Target: phenylalanine--tRNA ligase beta subunit, B5 domain, from Saccharolobus islandicus.

Target sequence: FLHKIQNVREEYVKKILGIKTSKEEICKHVMRMRMNCDIENGVIRVTVPQYRVDILNEIDVVEDIAMSIGYNNLEP

Starting nanobody, numbered sequentially along the chain: EVQLVESGGGLVKPGGSLRLSCAASGFLSDFLFVAWFRQAPGKEREFVSAITRSGRTPYADSVKGRFTISRDNAKNSLYLQMNSLRAEDTAVYYCAAMSYGGNPSFGPGGFAYWGQGTLVTVSS

This is the structural model for those sequences.
């Protein structure tokens, strides 16, 4: 199986996106983008499915989170 | 600090096509999102499409399947190919860029840099 675990730091997400958030909220956005998300010992662990060949490192997950936030602003 | 200049607007009949360009004075690849917005007379500025640093392209539902955003990093330019144009597409179209650390809203408040706009009129 071609699964990848990508760790994501809450403080990195906050810095790159300029937002106030929590680990739980980050995982909601990650799961909306169809990736599994677990929080273990304060670390966000993202399971990247094999078809997401565009997810190479932490910043690519942060971009997905940004996409999820942006799409929320388009909903009624 | 970047300057954005749109071009390619004009008058076109319904069902027609038009291609917009945005020339940047800085590197577009330095931004989290680069996007097109539009503003019809008497309405708020609305999101049309963006391209991400990695090349992903979200679209507003109203333009999906008709508009295509693209970027040429060598020319430092952003493009919007508009097909099957309708009267409701009439608006001033703006190029915009989102810096890092600026809340990722597809509303206008998420974008720090803006061009002056180019007018697109779709009329019989």
């Amino acid at each position: 199986f071609l699964h990848k675990i990508q760790n994501v730091r809450e403080e990195y997400v906050k810095k790159i996106l300029g937002i106030k958030t929590s680990k739980e909220e980050i995982c909601k956005h990650v799961m909306r983008m169809r990736m599994n998300c677990d929080i273990e010992n304060g670390v966000i662990r993202v399971t990247v499915p094999q078809y997401r060949v565009d997810i190479l490192n932490e910043i690519d997950v942060v971009e997905d989170i940004a996409m999820s936030i942006g799409y929320n602003n388009l909903e009624p | 600090e970047v300057q954005l200049v749109e071009s390619g607007g004009g008058l076109v009949k319904p069902g027609g096509s038009l291609r917009l360009s945005c020339a940047a004075s800085g590197f577009l690849s330095d931004f989290l999102f680069v996007a097109w917005f539009r503003q019809a007379p008497g309405k708020e500025r609305e999101f049309v499409s963006a391209i991400t640093r990695s090349g992903r392209t979200p679209y507003a539902d109203s333009v999906k399947g008709r508009f295509t955003i693209s970027r040429d990093n060598a020319k430092n330019s952003l493009y919007l190919q508009m097909n099957s144009l309708r009267a409701e597409d009439t608006a001033v179209y703006y190029c915009a860029a989102m810096s890092y650390g600026g809340n990722p809203s597809f509303g206008p408040g998420g974008f720090a840099y803006w061009g002056q706009g180019t007018l697109v009129t779709v009329s019989s």

None of these binders has been made or tested; all structures and outcomes are computed predictions.

## Round 1

In the binder's CDR2, Arg56 forms salt bridges with target Glu63 and Asp64 but lies near the like-charged target Arg52. Can you say whether R56H raises binding?

Prediction: It doesn't; modelled binding is flat, and the starting design remains the parent. His56 hydrogen-bonds to target Arg52 and Asp54 and rests against Met67. These contacts and reduced repulsion may offset the lost salt bridges.

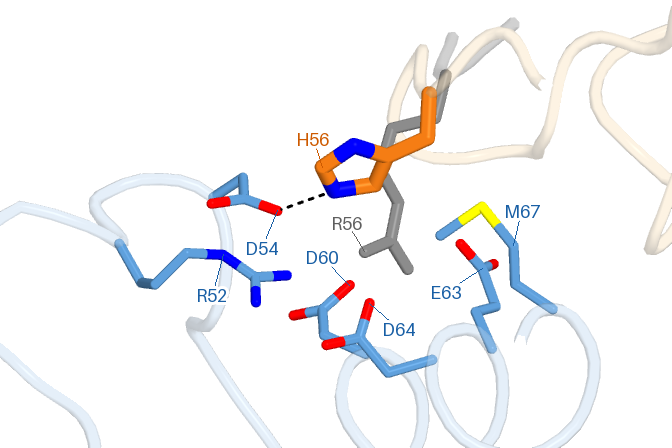
R56H (old side chain gray, new orange) with target Arg52, Asp54, Glu63, Asp64 and Met67 (blue). These views use one predicted model apiece and draw its polar contacts as dashes; a bond that most other predictions lack is treated as absent in the text.

## Round 2

Pro104 in CDR3 sits against target Leu17, Ala66 and Ile69. What does P104V do to complex formation?

Prediction: Complex formation is predicted to be favoured, and the variant becomes the parent. Val104 keeps those hydrophobic contacts and adds a backbone hydrogen bond with target Leu17, probably through the amide hydrogen that proline lacks. Binder Phe106 also gains a backbone bond to target Asn73.

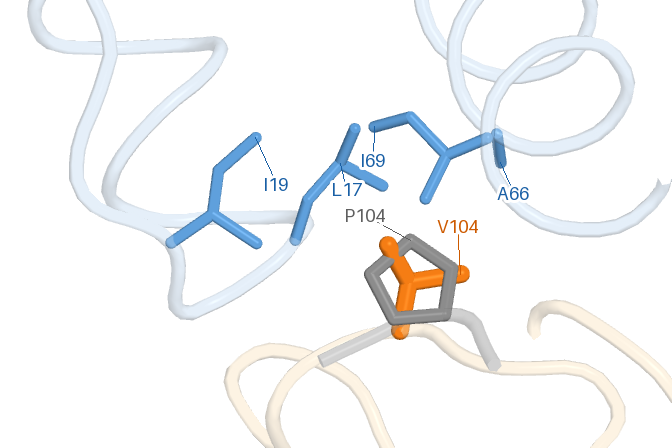
P104V with target Leu17, Ile19, Ala66 and Ile69.

## Round 3

Thr52 in CDR2 touches target Glu63 and Met67. Does the T52R variant retain less affinity than the parent?

Prediction: Yes, it is expected to retain far less. No reliable binding arrangement emerges, so contacts cannot explain the loss. Arginine may be too long here, despite the acidic neighbour.

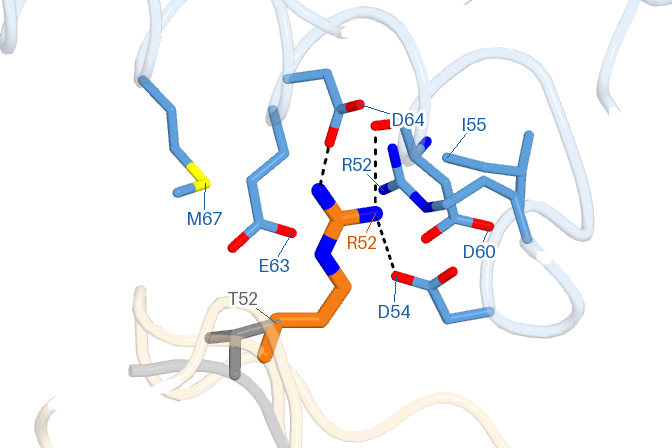
T52R, with the parent overlaid on the new pose, near target Arg52, Glu63 and Met67.

## Round 4

Binder Val104 bonds to the backbone of target Leu17 and nestles among Leu17, Ala66 and Ile69. Does the V104Y variant hold the target more tightly?

Prediction: Seemingly not; its modelled grip loosens greatly. The binder cannot be placed with confidence, but a plausible reason is that a patch accommodating proline or valine lacks room for tyrosine.

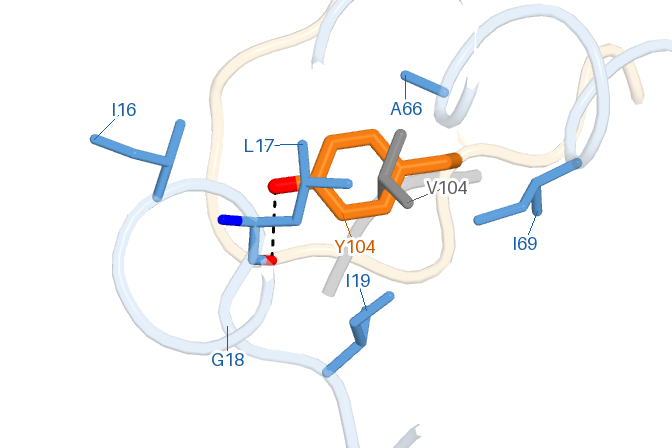
V104Y with target Leu17, Ile19, Ala66 and Ile69.

## Round 5

Ser105 in CDR3 hydrogen-bonds to target Asn73. Which direction does affinity move with S105N?

Prediction: Nowhere; computed affinity stays about level, and the parent is kept. Asn105 leans against target Asn73, apparently an even trade for the hydrogen bond. New contacts elsewhere, including a backbone bond from binder Tyr59 to target Tyr71, bring no net gain.

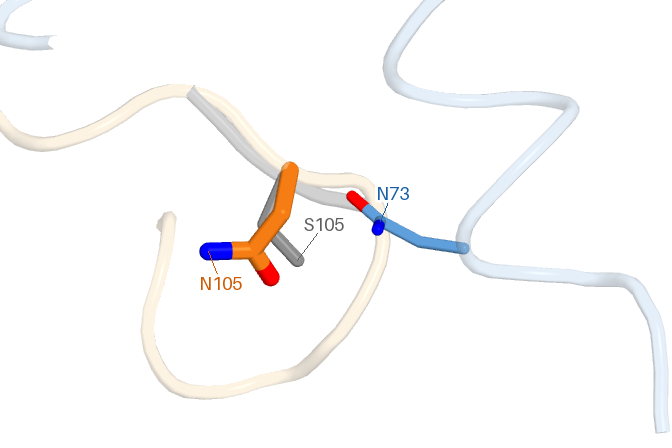
S105N with target Asn73.

## Round 6

Binder Val104 contacts target Leu17, Ala66 and Ile69, while binder Ser105 bonds to target Asn73. If the parent acquires V104P and S105N, which way would binding move?

Prediction: Probably nowhere; predicted binding is flat, and the parent stands. Pro104 keeps the packing and makes a backbone bond with target Gly70, as Asn105 does with target Asn73. These may compensate for the loop's lost backbone bonds with target Leu17.

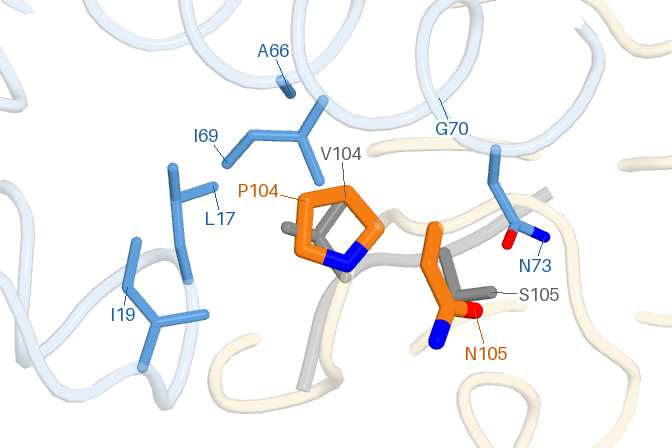
V104P and S105N with target Leu17, Ala66, Ile69, Gly70 and Asn73.

## Round 7

Asn103 in CDR3 shares a backbone hydrogen bond with target Leu17, and binder Ser105 bonds to target Asn73. Can you say whether N103G with S105N raises binding?

Prediction: It does, slightly, in the model, and both mutations enter the parent. Gly103 keeps the Leu17 bond, binder Val104 loses its own, and Asn105 rests on target Asn73. Since S105N alone is neutral, glycine probably supplies the gain, perhaps by letting the loop turn more easily.

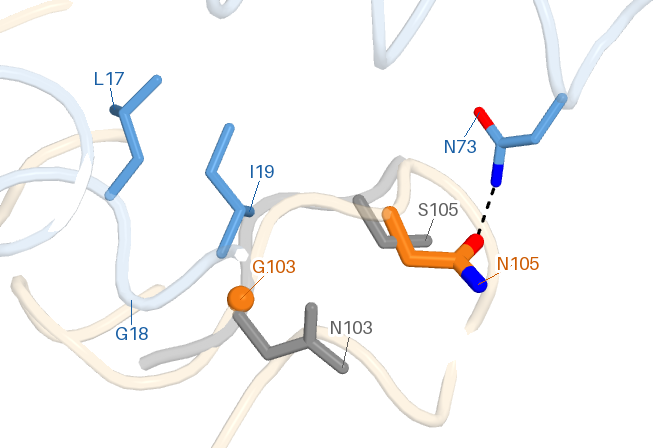
N103G and S105N with target Leu17, Gly18, Ile19 and Asn73.

## Round 8

Binder Gly103 meets target Leu17 backbone to backbone. What outcome do you predict for complex formation with G103I?

Prediction: Complex formation is predicted to be strongly disfavoured. Ile103 loses the hydrogen bond and only grazes target Leu17 and Gly18. Binder Val104 regains its bond to Leu17, but binder Phe106 loses its bond to target Asn73. A branched side chain may resist the backbone shape that glycine allows.

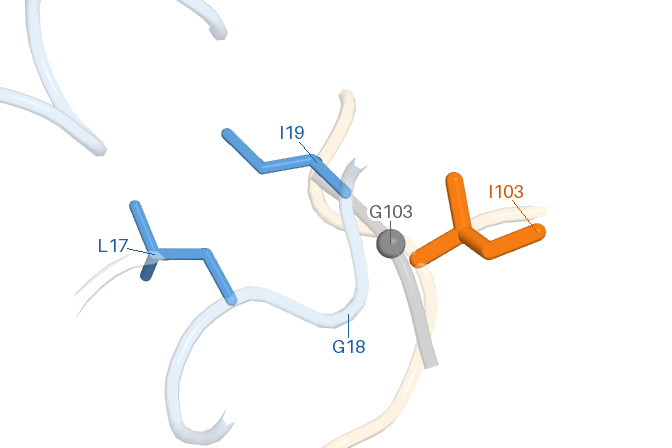
G103I with target Leu17, Gly18 and Ile19.

## Round 9

Binder Gly103 bonds to target Leu17, and binder Asn105 lies against target Asn73. Does a variant with G103N and N105G retain less affinity than the parent?

Prediction: Yes, its computed affinity is lower. Both new residues make only glancing contact, and binder Phe33 comes away from target Ala66 and Met67. The loop may sit less snugly, though neither mutation can take the blame alone.

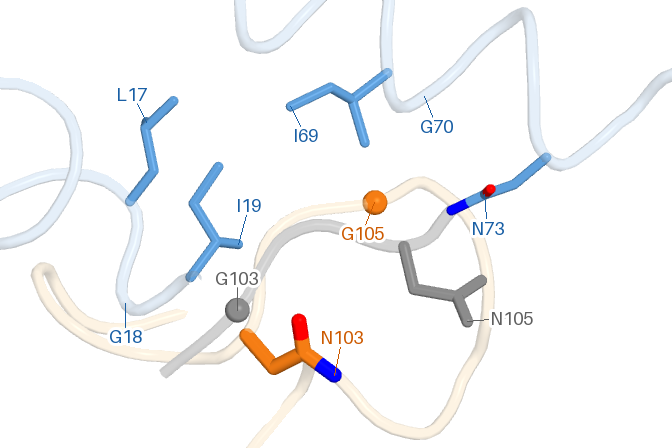
G103N and N105G with target Leu17, Gly18, Ile19, Ile69, Gly70 and Asn73.

## Round 10

Binder Gly103 engages target Leu17 through its backbone alone. Does the G103F variant hold on more tightly?

Prediction: Seemingly not; its predicted grip is far looser. Phe103 merely brushes target Leu17, Gly18 and Ile19, and the backbone bonds from binder positions 103 and 106 disappear. The ring seems to disturb the loop without finding useful packing.

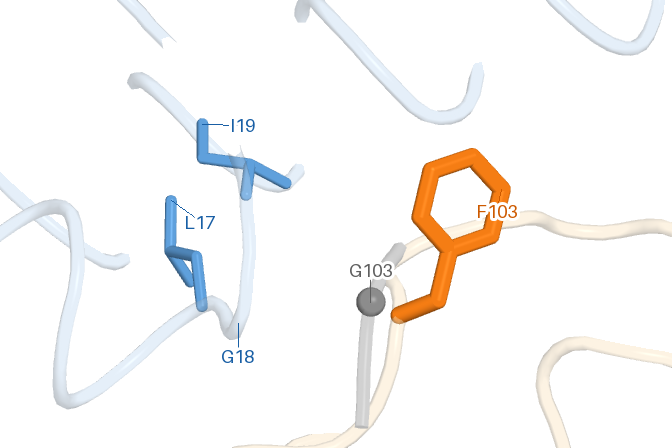
G103F with target Leu17, Gly18 and Ile19.

## Round 11

In this parent, Arg56 lies near target Arg52 and forms salt bridges with target Asp54, Asp60, Glu63 and Asp64. Gly101 in CDR3 shares a backbone bond with target Ile16. Which direction does affinity move with R56E and G101L?

Prediction: Steeply downward, as modelled, with no trustworthy pose to inspect. The acidic cluster would plausibly repel Glu56, but the effects of the two mutations cannot be separated.

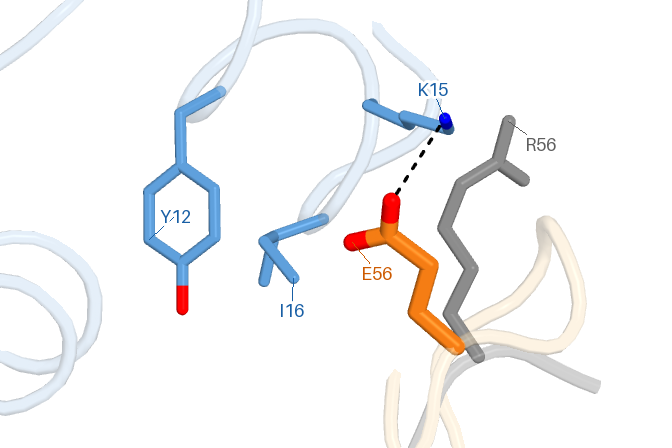
R56E, with the parent overlaid on the new pose, and target Tyr12, Lys15 and Ile16.

## Round 12

Binder Gly101 hydrogen-bonds to the backbone of target Ile16. Supposing the parent acquires G101Y, which way would binding move?

Prediction: Probably nowhere; computed binding is similar, and the parent is kept. Tyr101 bonds to the backbone of target Lys15 and lies against Lys15 and Ile16. The pose shifts, so that binder Phe33 reaches target Tyr71 while binder Phe47 leaves target Leu74. Gains and losses appear to cancel.

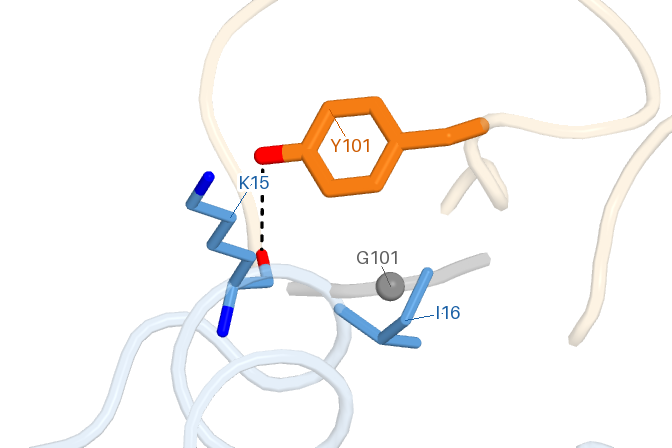
G101Y, with the parent overlaid on the new pose, beside target Lys15 and Ile16.

## Round 13

Binder Gly103 holds its backbone bond with target Leu17. Can you say whether G103M raises binding?

Prediction: It doesn't; it lowers predicted binding. Met103 scarcely reaches target Leu17 and Gly18, and the backbone bonds from binder positions 103 and 106 are lost again. Methionine's flexibility may explain why it costs less than isoleucine or phenylalanine.

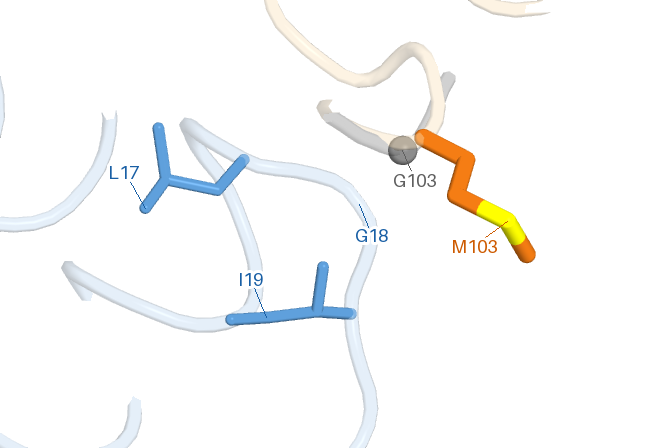
G103M with target Leu17, Gly18 and Ile19.

## Round 14

Gly102 in CDR3 only skims target Leu17 and Gly18. What does G102I do to complex formation?

Prediction: It is predicted to leave complex formation essentially unaffected, and is not carried forward. Ile102 makes equally faint contact, suggesting that its side chain points away. Binder Gly103 gains a backbone bond with target Gly18, while binder Arg53 loses its packing against target Ile59 and its salt bridge with Glu63.

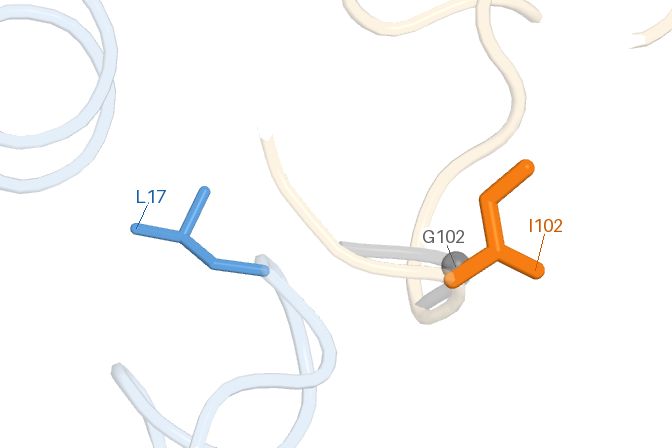
G102I with target Leu17.

## Round 15

With Gly103 and Asn105 now in the parent, binder Thr52 touches and hydrogen-bonds to target Glu63. Does the T52R variant retain less affinity than this parent?

Prediction: Yes, far less by computation, and again no dependable pose emerges. The agreement with round 3 suggests a local lack of space that the CDR3 mutations do not relieve.

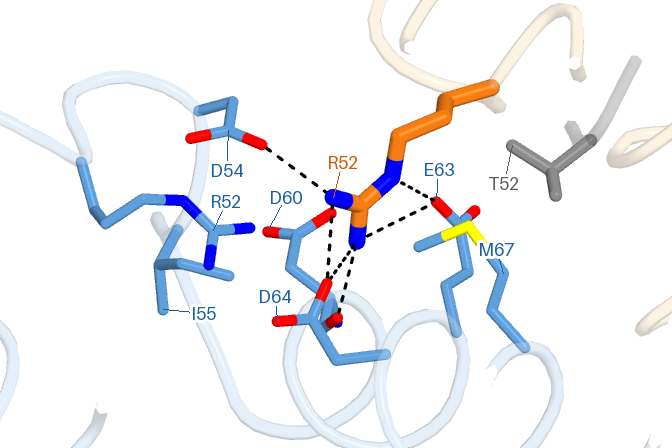
T52R with target Arg52, Asp60, Glu63, Asp64 and Met67.

## Round 16

Ser54 in CDR2 hydrogen-bonds to target Glu63. Does the S54G variant hold the target more tightly?

Prediction: Seemingly yes; its modelled grip tightens, and it becomes the parent. Gly54 bonds to target Glu63 through its backbone. Glycine may help the loop settle around the carboxylate, though the contacts alone do not explain the gain.

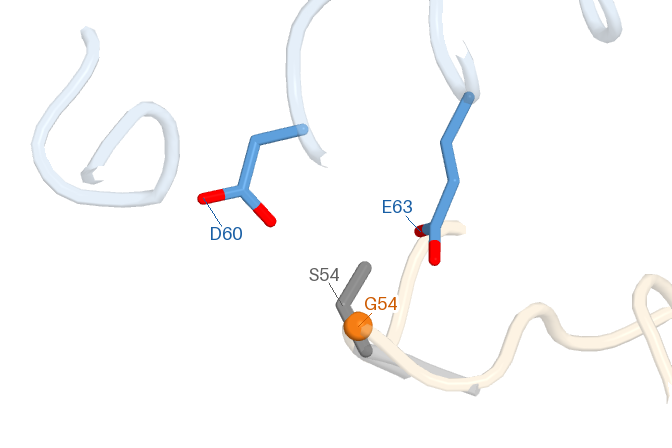
S54G with target Asp60 and Glu63.

## What the target wants

The best design carries S54G, N103G, P104V and S105N. It is predicted to bind far better than the start, with moderate confidence in the modelled interface.

Final sequence: EVQLVESGGGLVKPGGSLRLSCAASGFLSDFLFVAWFRQAPGKEREFVSAITRGGRTPYADSVKGRFTISRDNAKNSLYLQMNSLRAEDTAVYYCAAMSYGGGVNFGPGGFAYWGQGTLVTVSS

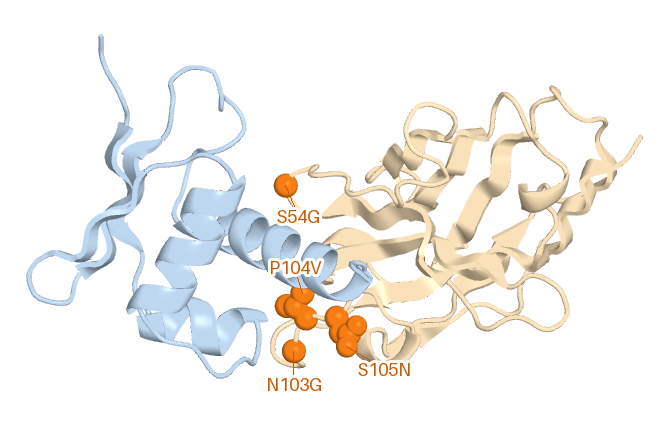
The final complex, with the target pale blue, the binder pale orange and side chains that differ from the start as orange spheres.

The predictions favour a CDR2 that meets the target's acidic patch with positive charge. Binder Arg53 pairs with target Asp60 and Glu63, and binder Arg56 reaches these plus Asp54 and Asp64, although histidine serves about as well at 56 in the starting design. Beside target Glu63, they favour small binder residues: threonine at 52 and glycine at 54.

In CDR3, they favour glycine at 103, bonded to the backbone of target Leu17, and a compact hydrophobic valine at 104 against target Leu17, Ala66 and Ile69. Binder positions 101, 102 and 105 are more permissive, accepting tyrosine, isoleucine, and serine or asparagine, respectively. Binder Phe33, Phe47, Pro58, Tyr100 and Phe106 cover further hydrophobic surface, including target Ile16, Met67 and Leu74, but no round varies them.

The predictions argue against arginine at binder position 52, tyrosine at 104 and bulky hydrophobic residues at 103. Glutamate at 56 is also suspect, though it appears only alongside another mutation.